The starting design is a 73-residue minibinder that lays its second helix across the ribonuclease VapC from Actinomycetes, with help from its first helix and the connecting loop. The structures shown here and every effect on binding are computed predictions, not measurements.

Target sequence: MIYLDSSALLKLLHTEQDSDALENWLPLDVDWLSSELAWTEVLRATRRIDEDWLPEAMNLLRMLDLIPVTRPVLERAALIAAPVLRSPDAIHLATAELVRHGLTAFVSYDDRLDSAARAAGHPTFRPRDPSG

Starting binder: QEFAEEALIRRLFELIQGFKKSVVKFKKDKGKKPRVSRVILRLAKRKIKVLLNFLNEKGILSQEEVEKYLKEI

This is the structural model for those sequences.
């Protein structure tokens, strides 16, 4: 299984630095997971970037296994020891902990979340364009 | 049990028809949003393959039937 946060999902939807590297690396033989919070984060960001992409953003999100934001997840997120981590990113990290044993990659292009996930022992990975 | 098998076969059919509709739609839109279209189609194809393997492991579909459906995607 791989976990993708909203920054990784947005990089697939919109052309940014490393978008091609991410697409080329993405394993097709595993489940793709995120939080249900990604529904709100990705769609709100897509509306700000270009509303014409809303149908594609919804279609991508429907292809993922979105893990519910439950009370246990929120309680775990509140206790994460990375004090600079904002609540949405803490929820992503707490959500990934539910599937830790099956997780082969944690993918985020947010530096704070990537660093916190690595410190928590998640298999972090950020595909990058060559020479970039 | 028979209801569960019928529901899974119906889900398989819906996934395959949905995949075919998406291929047609994304071919018309290919020059506009090619990356996300490729990703969505690849994920949809994977979901069909996973369900086909499950149905084969449960003895609901033969290997020949699985291969027949694979040719449709």
């Amino acid at each position: 299984m791989i976990y993708l946060d909203s920054s990784a999902l947005l990089k697939l939807l919109h052309t940014e630095q490393d978008s091609d590297a991410l697409e080329n690396w993405l394993p097709l033989d595993v489940d793709w997971l995120s939080s249900e919070l990604a529904w709100t984060e990705v769609l709100r960001a897509t509306r700000r970037i270009d509303e014409d992409w809303l149908p594609e953003a919804m279609n991508l999100l429907r292809m993922l296994d979105l893990i519910p934001v439950t009370r246990p997840v929120l309680e775990r997120a509140a206790l994460i020891a990375a004090p600079v981590l904002r609540s949405p990113d803490a929820i992503h990290l707490a959500t990934a902990e539910l599937v830790r044993h099956g997780l082969t990659a944690f993918v985020s292009y947010d530096d704070r979340l990537d660093s916190a996930a690595r410190a928590a022992g998640h298999p972090t990975f950020r595909p990058r364009d060559p020479s970039g | 049990q028979e209801f569960a098998e019928e529901a899974l076969i119906r889900r398989l059919f819906e996934l395959i028809q949905g995949f075919k509709k998406s291929v047609v739609k994304f071919k018309k839109d290919k020059g506009k949003k090619p990356r996300v279209s490729r990703v969505i189609l690849r994920l949809a194809k994977r979901k069909i393959k996973v369900l086909l393997n499950f149905l084969n492991e449960k003895g609901i579909l033969s290997q020949e039937e699985v291969e027949k459906y694979l040719k449709e995607i």

The binder's Val36, Val39, Ile40 and Leu43 cover a largely nonpolar target surface that includes Leu13, Trp32, Leu60 and Met63. Around them, the binder's Lys25, Lys33, Arg35, Arg38, Arg42 and Arg46 pair with acidic target residues. Each trial alters the parent, meaning the best binder so far.

## Trial 1: positions 32, 35 and 46

What happens on changing lysine 32 to isoleucine, arginine 35 to histidine and arginine 46 to lysine? Computed binding goes down sharply. In the parent, Lys32 only grazes the target's Trp53, but Arg35 forms salt bridges with the target's Asp20 and Glu23, and Arg46 with its Asp31. The variant has no reliable placement to inspect, though a shorter, mostly uncharged histidine would plausibly struggle to replace Arg35.

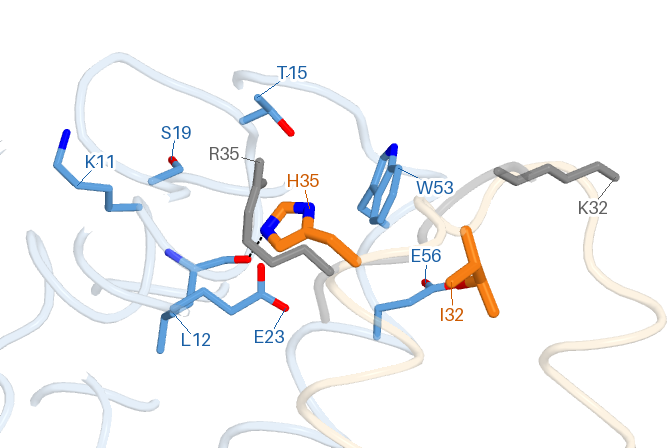
Arginine 35 to histidine and lysine 32 to isoleucine, with old side chains gray, new ones orange and target residues, including Glu23 and Trp53, blue. Only one of the repeated predictions is pictured each time, with dashes for its possible hydrogen bonds; the description keeps to bonds found in a majority of the models.

## Trial 2: positions 43, 46 and 47

How about leucine 43 to phenylalanine, arginine 46 to lysine and lysine 47 to tryptophan? This is a much poorer predicted binder. The parent's Leu43 and Lys47 both rest against the target's Met63, so two aromatic rings might crowd that spot. With the variant's position uncertain, no single substitution can be blamed.

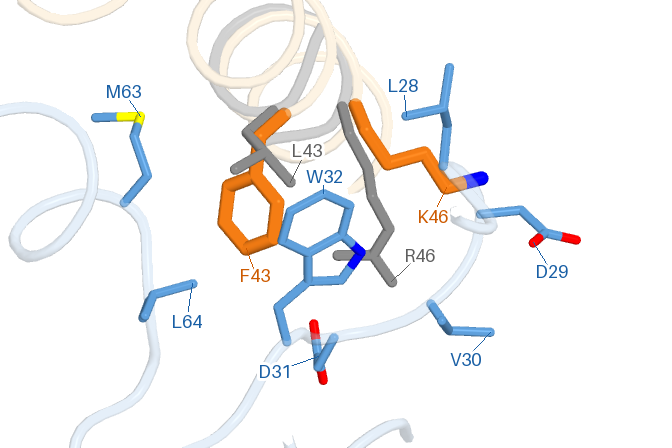
Arginine 46 to lysine and leucine 43 to phenylalanine, overlaid on the parent's pose near the target's Asp31, Trp32 and Met63.

## Trial 3: position 33

What does lysine 33 to tryptophan do in the loop? It is predicted to be beneficial, and the variant becomes the parent. Lys33 pairs with the target's Asp52 and Glu56, whereas Trp33 finds no lasting partner. Elsewhere, the binder's Glu14 meets the target's Arg62, and its Val36 makes a backbone hydrogen bond to the target's Leu12. The gain may come from the binder settling differently.

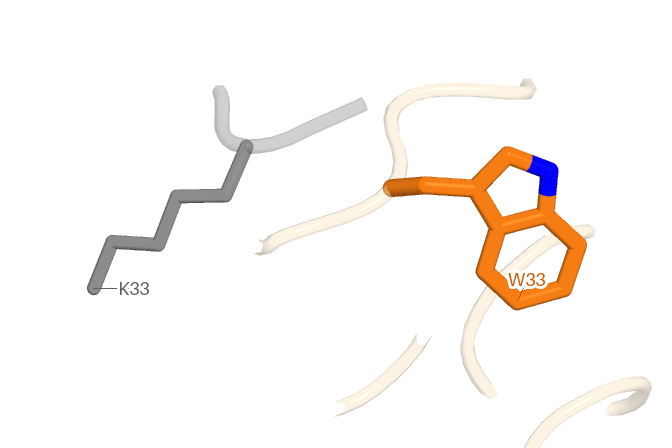
Lysine 33 to tryptophan, with the old binder overlaid on the new pose and no target residue near enough to draw.

## Trial 4: positions 37, 38 and 43

Where do serine 37 to glycine, arginine 38 to lysine and leucine 43 to methionine lead? The variant is far less likely to bind, by the model. The parent's Ser37 hydrogen-bonds to the target's Glu56, Arg38 pairs with its Glu23, and Leu43 lies against its Trp32 and Met63. Glycine cannot make that side-chain bond and tends to loosen helices, but without a trustworthy pose this explanation is tentative.

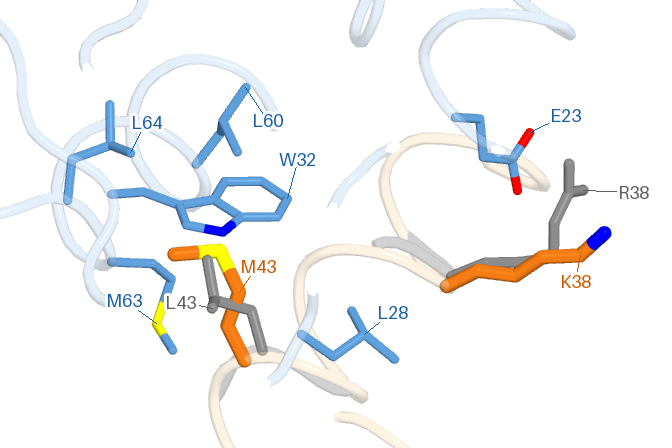
Leucine 43 to methionine and arginine 38 to lysine, with the target's Glu23, Trp32 and Met63.

## Trial 5: positions 11, 40 and 46

What follows from arginine 11 to methionine, isoleucine 40 to threonine and arginine 46 to tyrosine? Computed binding goes down. Met11 loses arginine's hydrogen bond to the backbone of the target's Arg62, and Tyr46 touches the target's Asp29 without the former backbone bond. Thr40 still meets the target's Asn59 and Leu60, though with less nonpolar surface. Any of these could contribute.

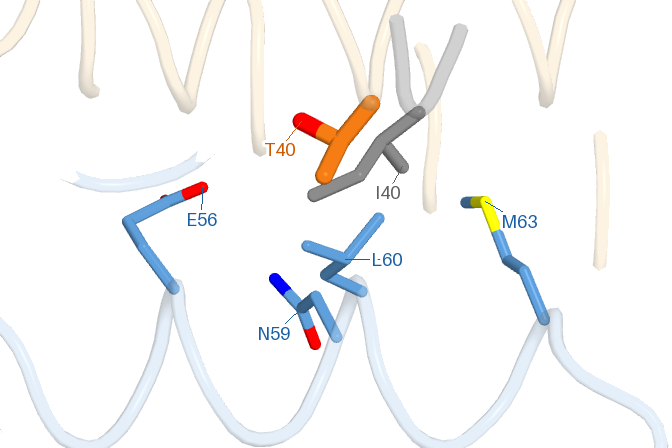
Isoleucine 40 to threonine, beside the target's Asn59, Leu60 and Met63.

## Trial 6: positions 21, 33 and 37

And lysine 21 to phenylalanine, tryptophan 33 to lysine and serine 37 to isoleucine? The result is a better predicted binder, and all three substitutions carry forward. Lys21 sits near the target's similarly charged Arg62, while Phe21 lies against its Pro55. Trading repulsion for nonpolar contact may help, though this substitution is not isolated. The restored Lys33 has no stable contact here, and Ile37 merely brushes the target's Glu56, to which serine hydrogen-bonds.

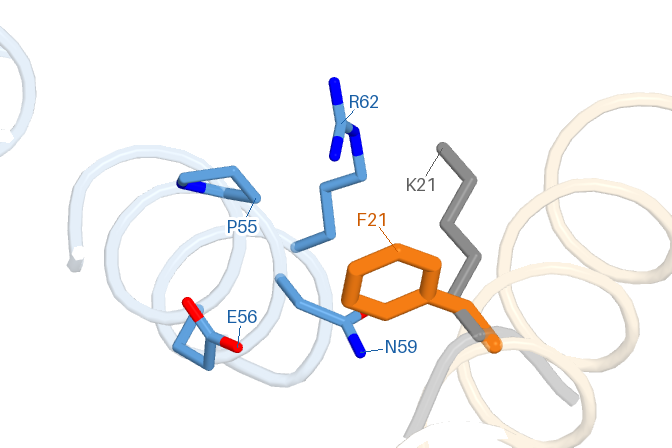
Lysine 21 to phenylalanine, near the target's Pro55 and Arg62.

## Trial 7: position 43

What does leucine 43 to phenylalanine do alone? It is predicted to be deleterious. Both side chains touch the target's Leu28, Trp32 and Met63, but the binder's nearby Arg46 now loses its links to the target's Asp29, Val30 and Asp31. The ring may disturb that neighbor by its bulk.

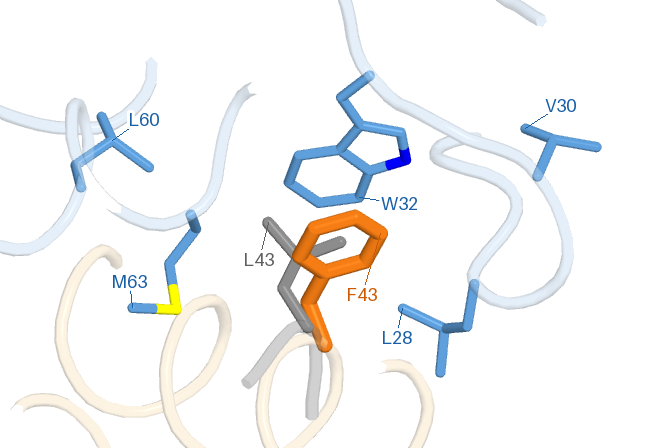
Leucine 43 to phenylalanine, among the target's Leu28, Trp32 and Met63.

## Trial 8: position 40

How does isoleucine 40 to leucine fare? Computed binding falls steeply. Leucine keeps the target's Asn59 and Leu60 but exchanges its Met63 for Glu56. The binder's Glu14 also leaves the target's Arg62, and its Arg11 loses a backbone bond to the target's Leu64. These side chains are isomers, so shape apparently matters.

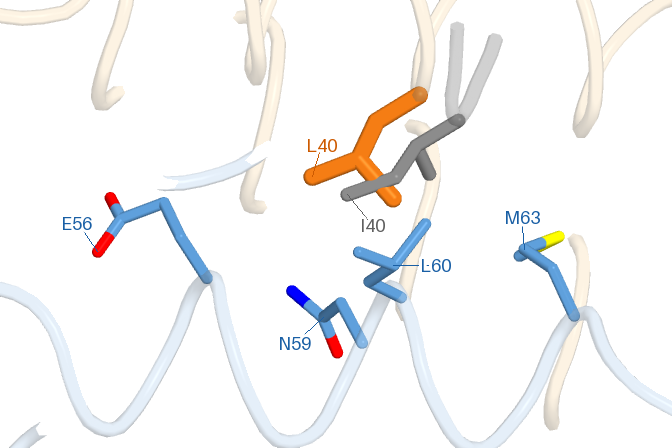
Isoleucine 40 to leucine, with the target's Glu56, Asn59, Leu60 and Met63.

## Trial 9: positions 14, 15 and 38

What comes of glutamate 14 to glutamine, leucine 15 to asparagine and arginine 38 to glutamine? Together they are predicted to be strongly deleterious. Glu14's salt bridge to the target's Arg62 disappears, as do Leu15's contact with its Met63 and Arg38's bridge to its Glu23. Neutral amides supply neither charge nor much nonpolar surface, and none keeps a dependable contact.

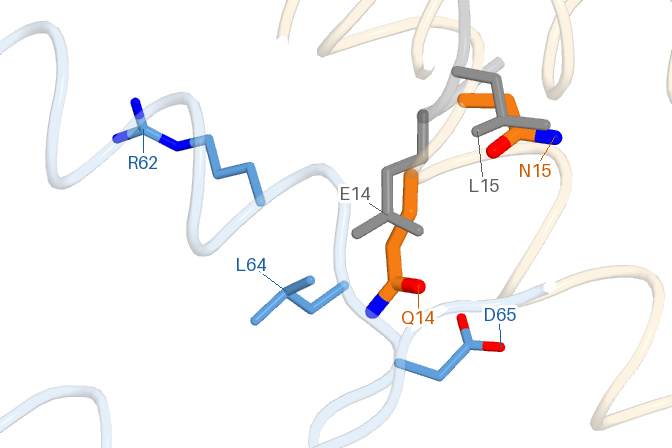
Glutamate 14 to glutamine and leucine 15 to asparagine, with the old binder overlaid on the new pose near the target's Arg62, Leu64 and Asp65.

## Trial 10: positions 21, 35 and 46

What about phenylalanine 21 to lysine, arginine 35 to histidine and arginine 46 to glycine? The model makes binding much less likely. Lys21 leaves the target's Pro55, His35 touches its Thr15 but no longer bridges to Asp20 and Glu23, and Gly46 gives up the bridge to its Asp31. The loss of arginine's reach and charge probably contributes.

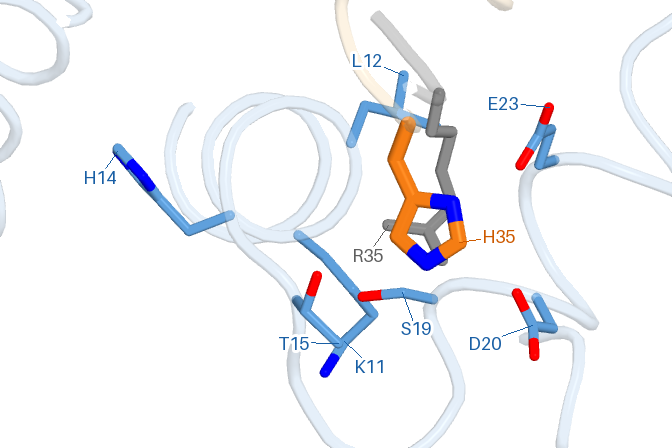
Arginine 35 to histidine, near the target's Thr15, Asp20 and Glu23.

## Trial 11: position 34

What is the effect of proline 34 to glutamate? It is predicted to be roughly neutral, and the parent stays. Proline's contact with the target's Trp53 goes, while the binder's Lys33 gains a salt bridge to the target's Asp52. These may offset each other, or neither may matter much.

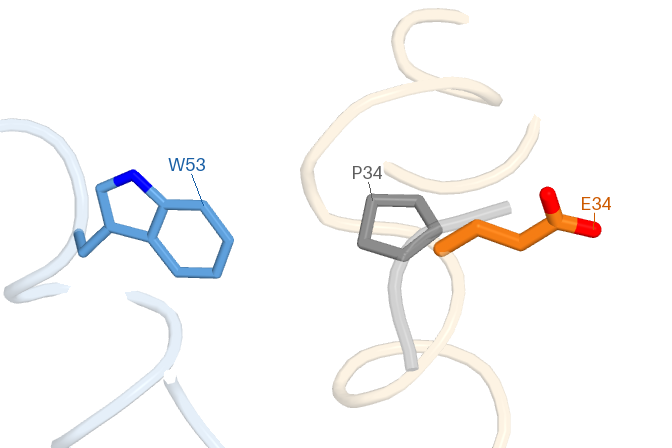
Proline 34 to glutamate, beside the target's Trp53.

## Trial 12: position 47

How does lysine 47 to tyrosine turn out? It gives a far poorer predicted binder. Tyrosine still touches the target's Met63 and adds a hydrogen bond to its Trp32 backbone, but forfeits lysine's salt bridges to the target's Asp31 and Asp65. A positive charge seems to suit this acidic edge better.

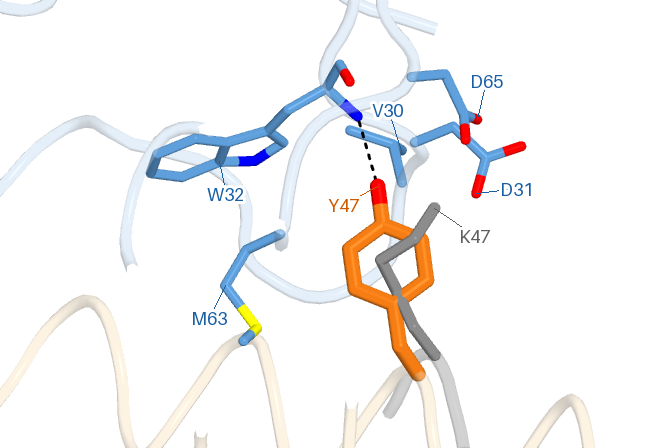
Lysine 47 to tyrosine, among the target's Asp31, Trp32, Met63 and Asp65.

## Trial 13: positions 25, 40 and 47

What happens with lysine 25 to arginine, isoleucine 40 to valine and lysine 47 to glutamate? Computed binding drops a long way. Arg25 and Val40 keep the same target partners, but Glu47 loses the bridges to the target's Asp31 and Asp65. Charge reversal is the likeliest cause, although it is not tested alone.

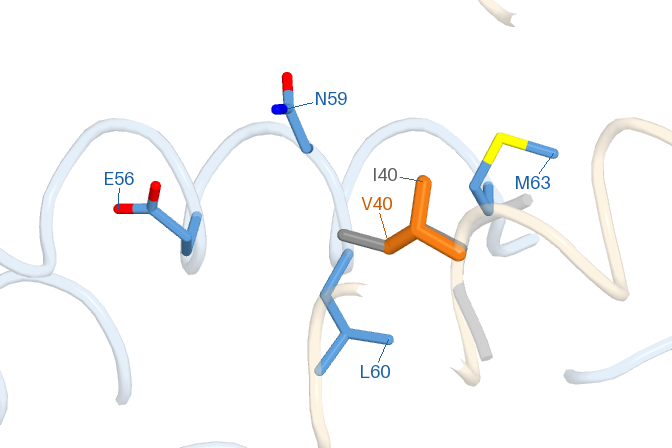
Isoleucine 40 to valine, beside the target's Asn59, Leu60 and Met63.

## Trial 14: position 11

And arginine 11 to glutamate? By the model, this variant is less likely to bind. Arginine donates hydrogen bonds to the backbone of the target's Arg62 and Leu64 and pairs with its Asp65, none of which glutamate does. The binder's Glu14 and Leu15 lose contacts too, suggesting that Arg11 helps hold the first helix against the target.

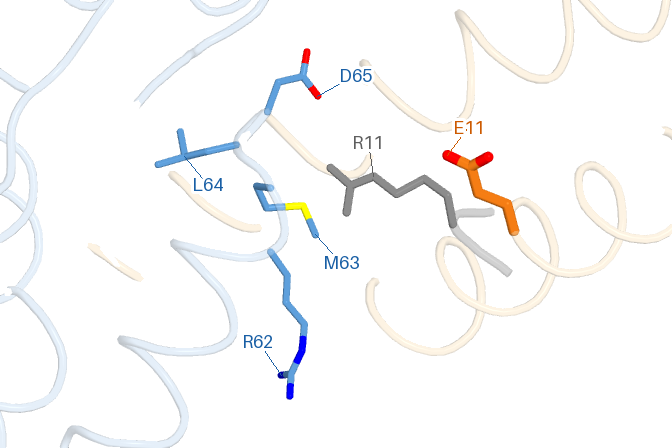
Arginine 11 to glutamate, near the target's Arg62, Leu64 and Asp65.

## Trial 15: positions 13, 25 and 54

What do phenylalanine 13 to tyrosine, lysine 25 to alanine and phenylalanine 54 to lysine bring? Computed binding goes up, making this the new parent. Positions 13 and 54 have no persistent target contact before or after, and Ala25 gives up a salt bridge to the target's Glu56. The binder's Lys33 gains one to the target's Asp52, while its Glu14 loses the one to the target's Arg62. These contacts do not clearly explain the gain.

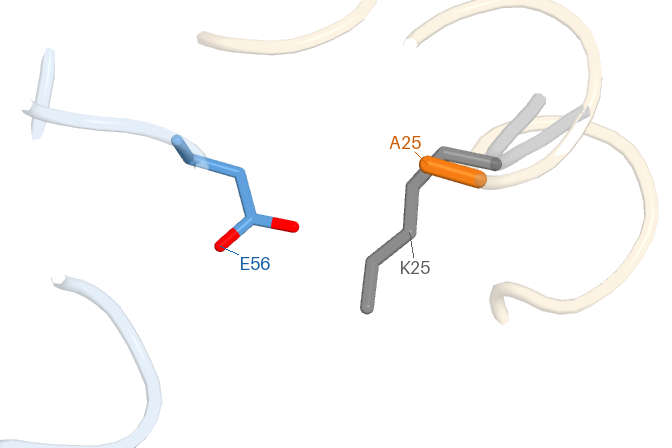
Lysine 25 to alanine, beside the target's Glu56.

## Trial 16: positions 4, 22 and 40

Where do alanine 4 to threonine, serine 22 to phenylalanine and isoleucine 40 to leucine leave the design? The combination is predicted to be deleterious. Position 4 stays out of contact, and Phe22 touches the target's Asn59 without serine's hydrogen bond. Leu40 again misses the target's Met63, and the binder's Arg11 loses its links to the target's Arg62, Leu64 and Asp65. The resemblance to trial 8 suggests that leucine contributes.

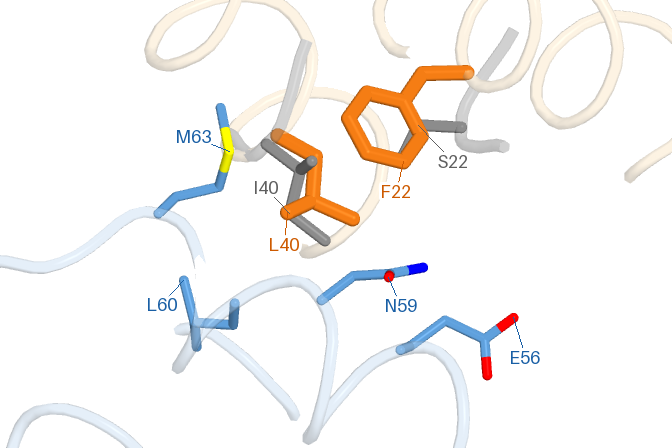
Isoleucine 40 to leucine and serine 22 to phenylalanine, with the target's Asn59, Leu60 and Met63.

## What this target wants

The best design comes from trial 15 and is a far better predicted binder than the start, with a confidently modelled interface. It carries Tyr13, Phe21, Ala25, Ile37 and Lys54, with position 33 back to lysine.

Final binder: QEFAEEALIRRLYELIQGFKFSVVAFKKDKGKKPRVIRVILRLAKRKIKVLLNKLNEKGILSQEEVEKYLKEI

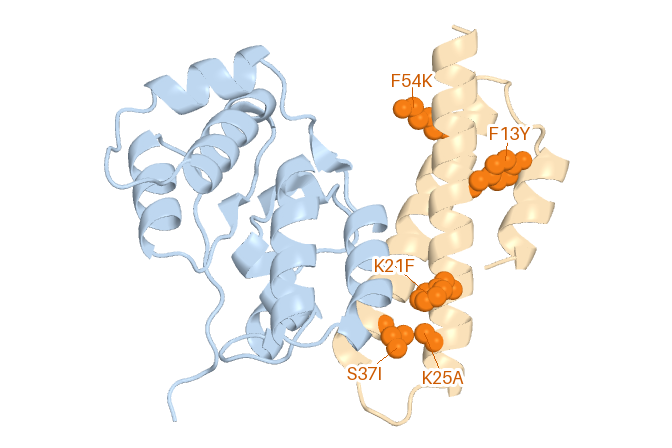
The final complex, with the target pale blue, the binder pale orange and side chains that differ from the start as orange spheres.

The predictions favor a closely fitted nonpolar center, with the binder's Val36, Val39, Ile40 and Leu43 covering the target's Leu13, Trp32, Leu60 and Met63. Isoleucine is preferred to leucine at 40, and leucine to phenylalanine at 43.

Around that center they favor long, positive side chains, most clearly the binder's Arg11 and Lys47 near the target's Asp65. Evidence from combined substitutions also supports keeping the binder's Arg35 and Arg38 facing the target's Asp20 and Glu23, its Arg46 by the target's Leu28, and its Leu15 and Phe21 against the target's Met63 and Pro55.

The models argue against an acid at binder position 11, against losing the positive charge at 47, and against assuming that similar nonpolar side chains are interchangeable. Not every salt bridge needs keeping, since computed binding rises in trials that remove those of the binder's Lys33 and Lys25.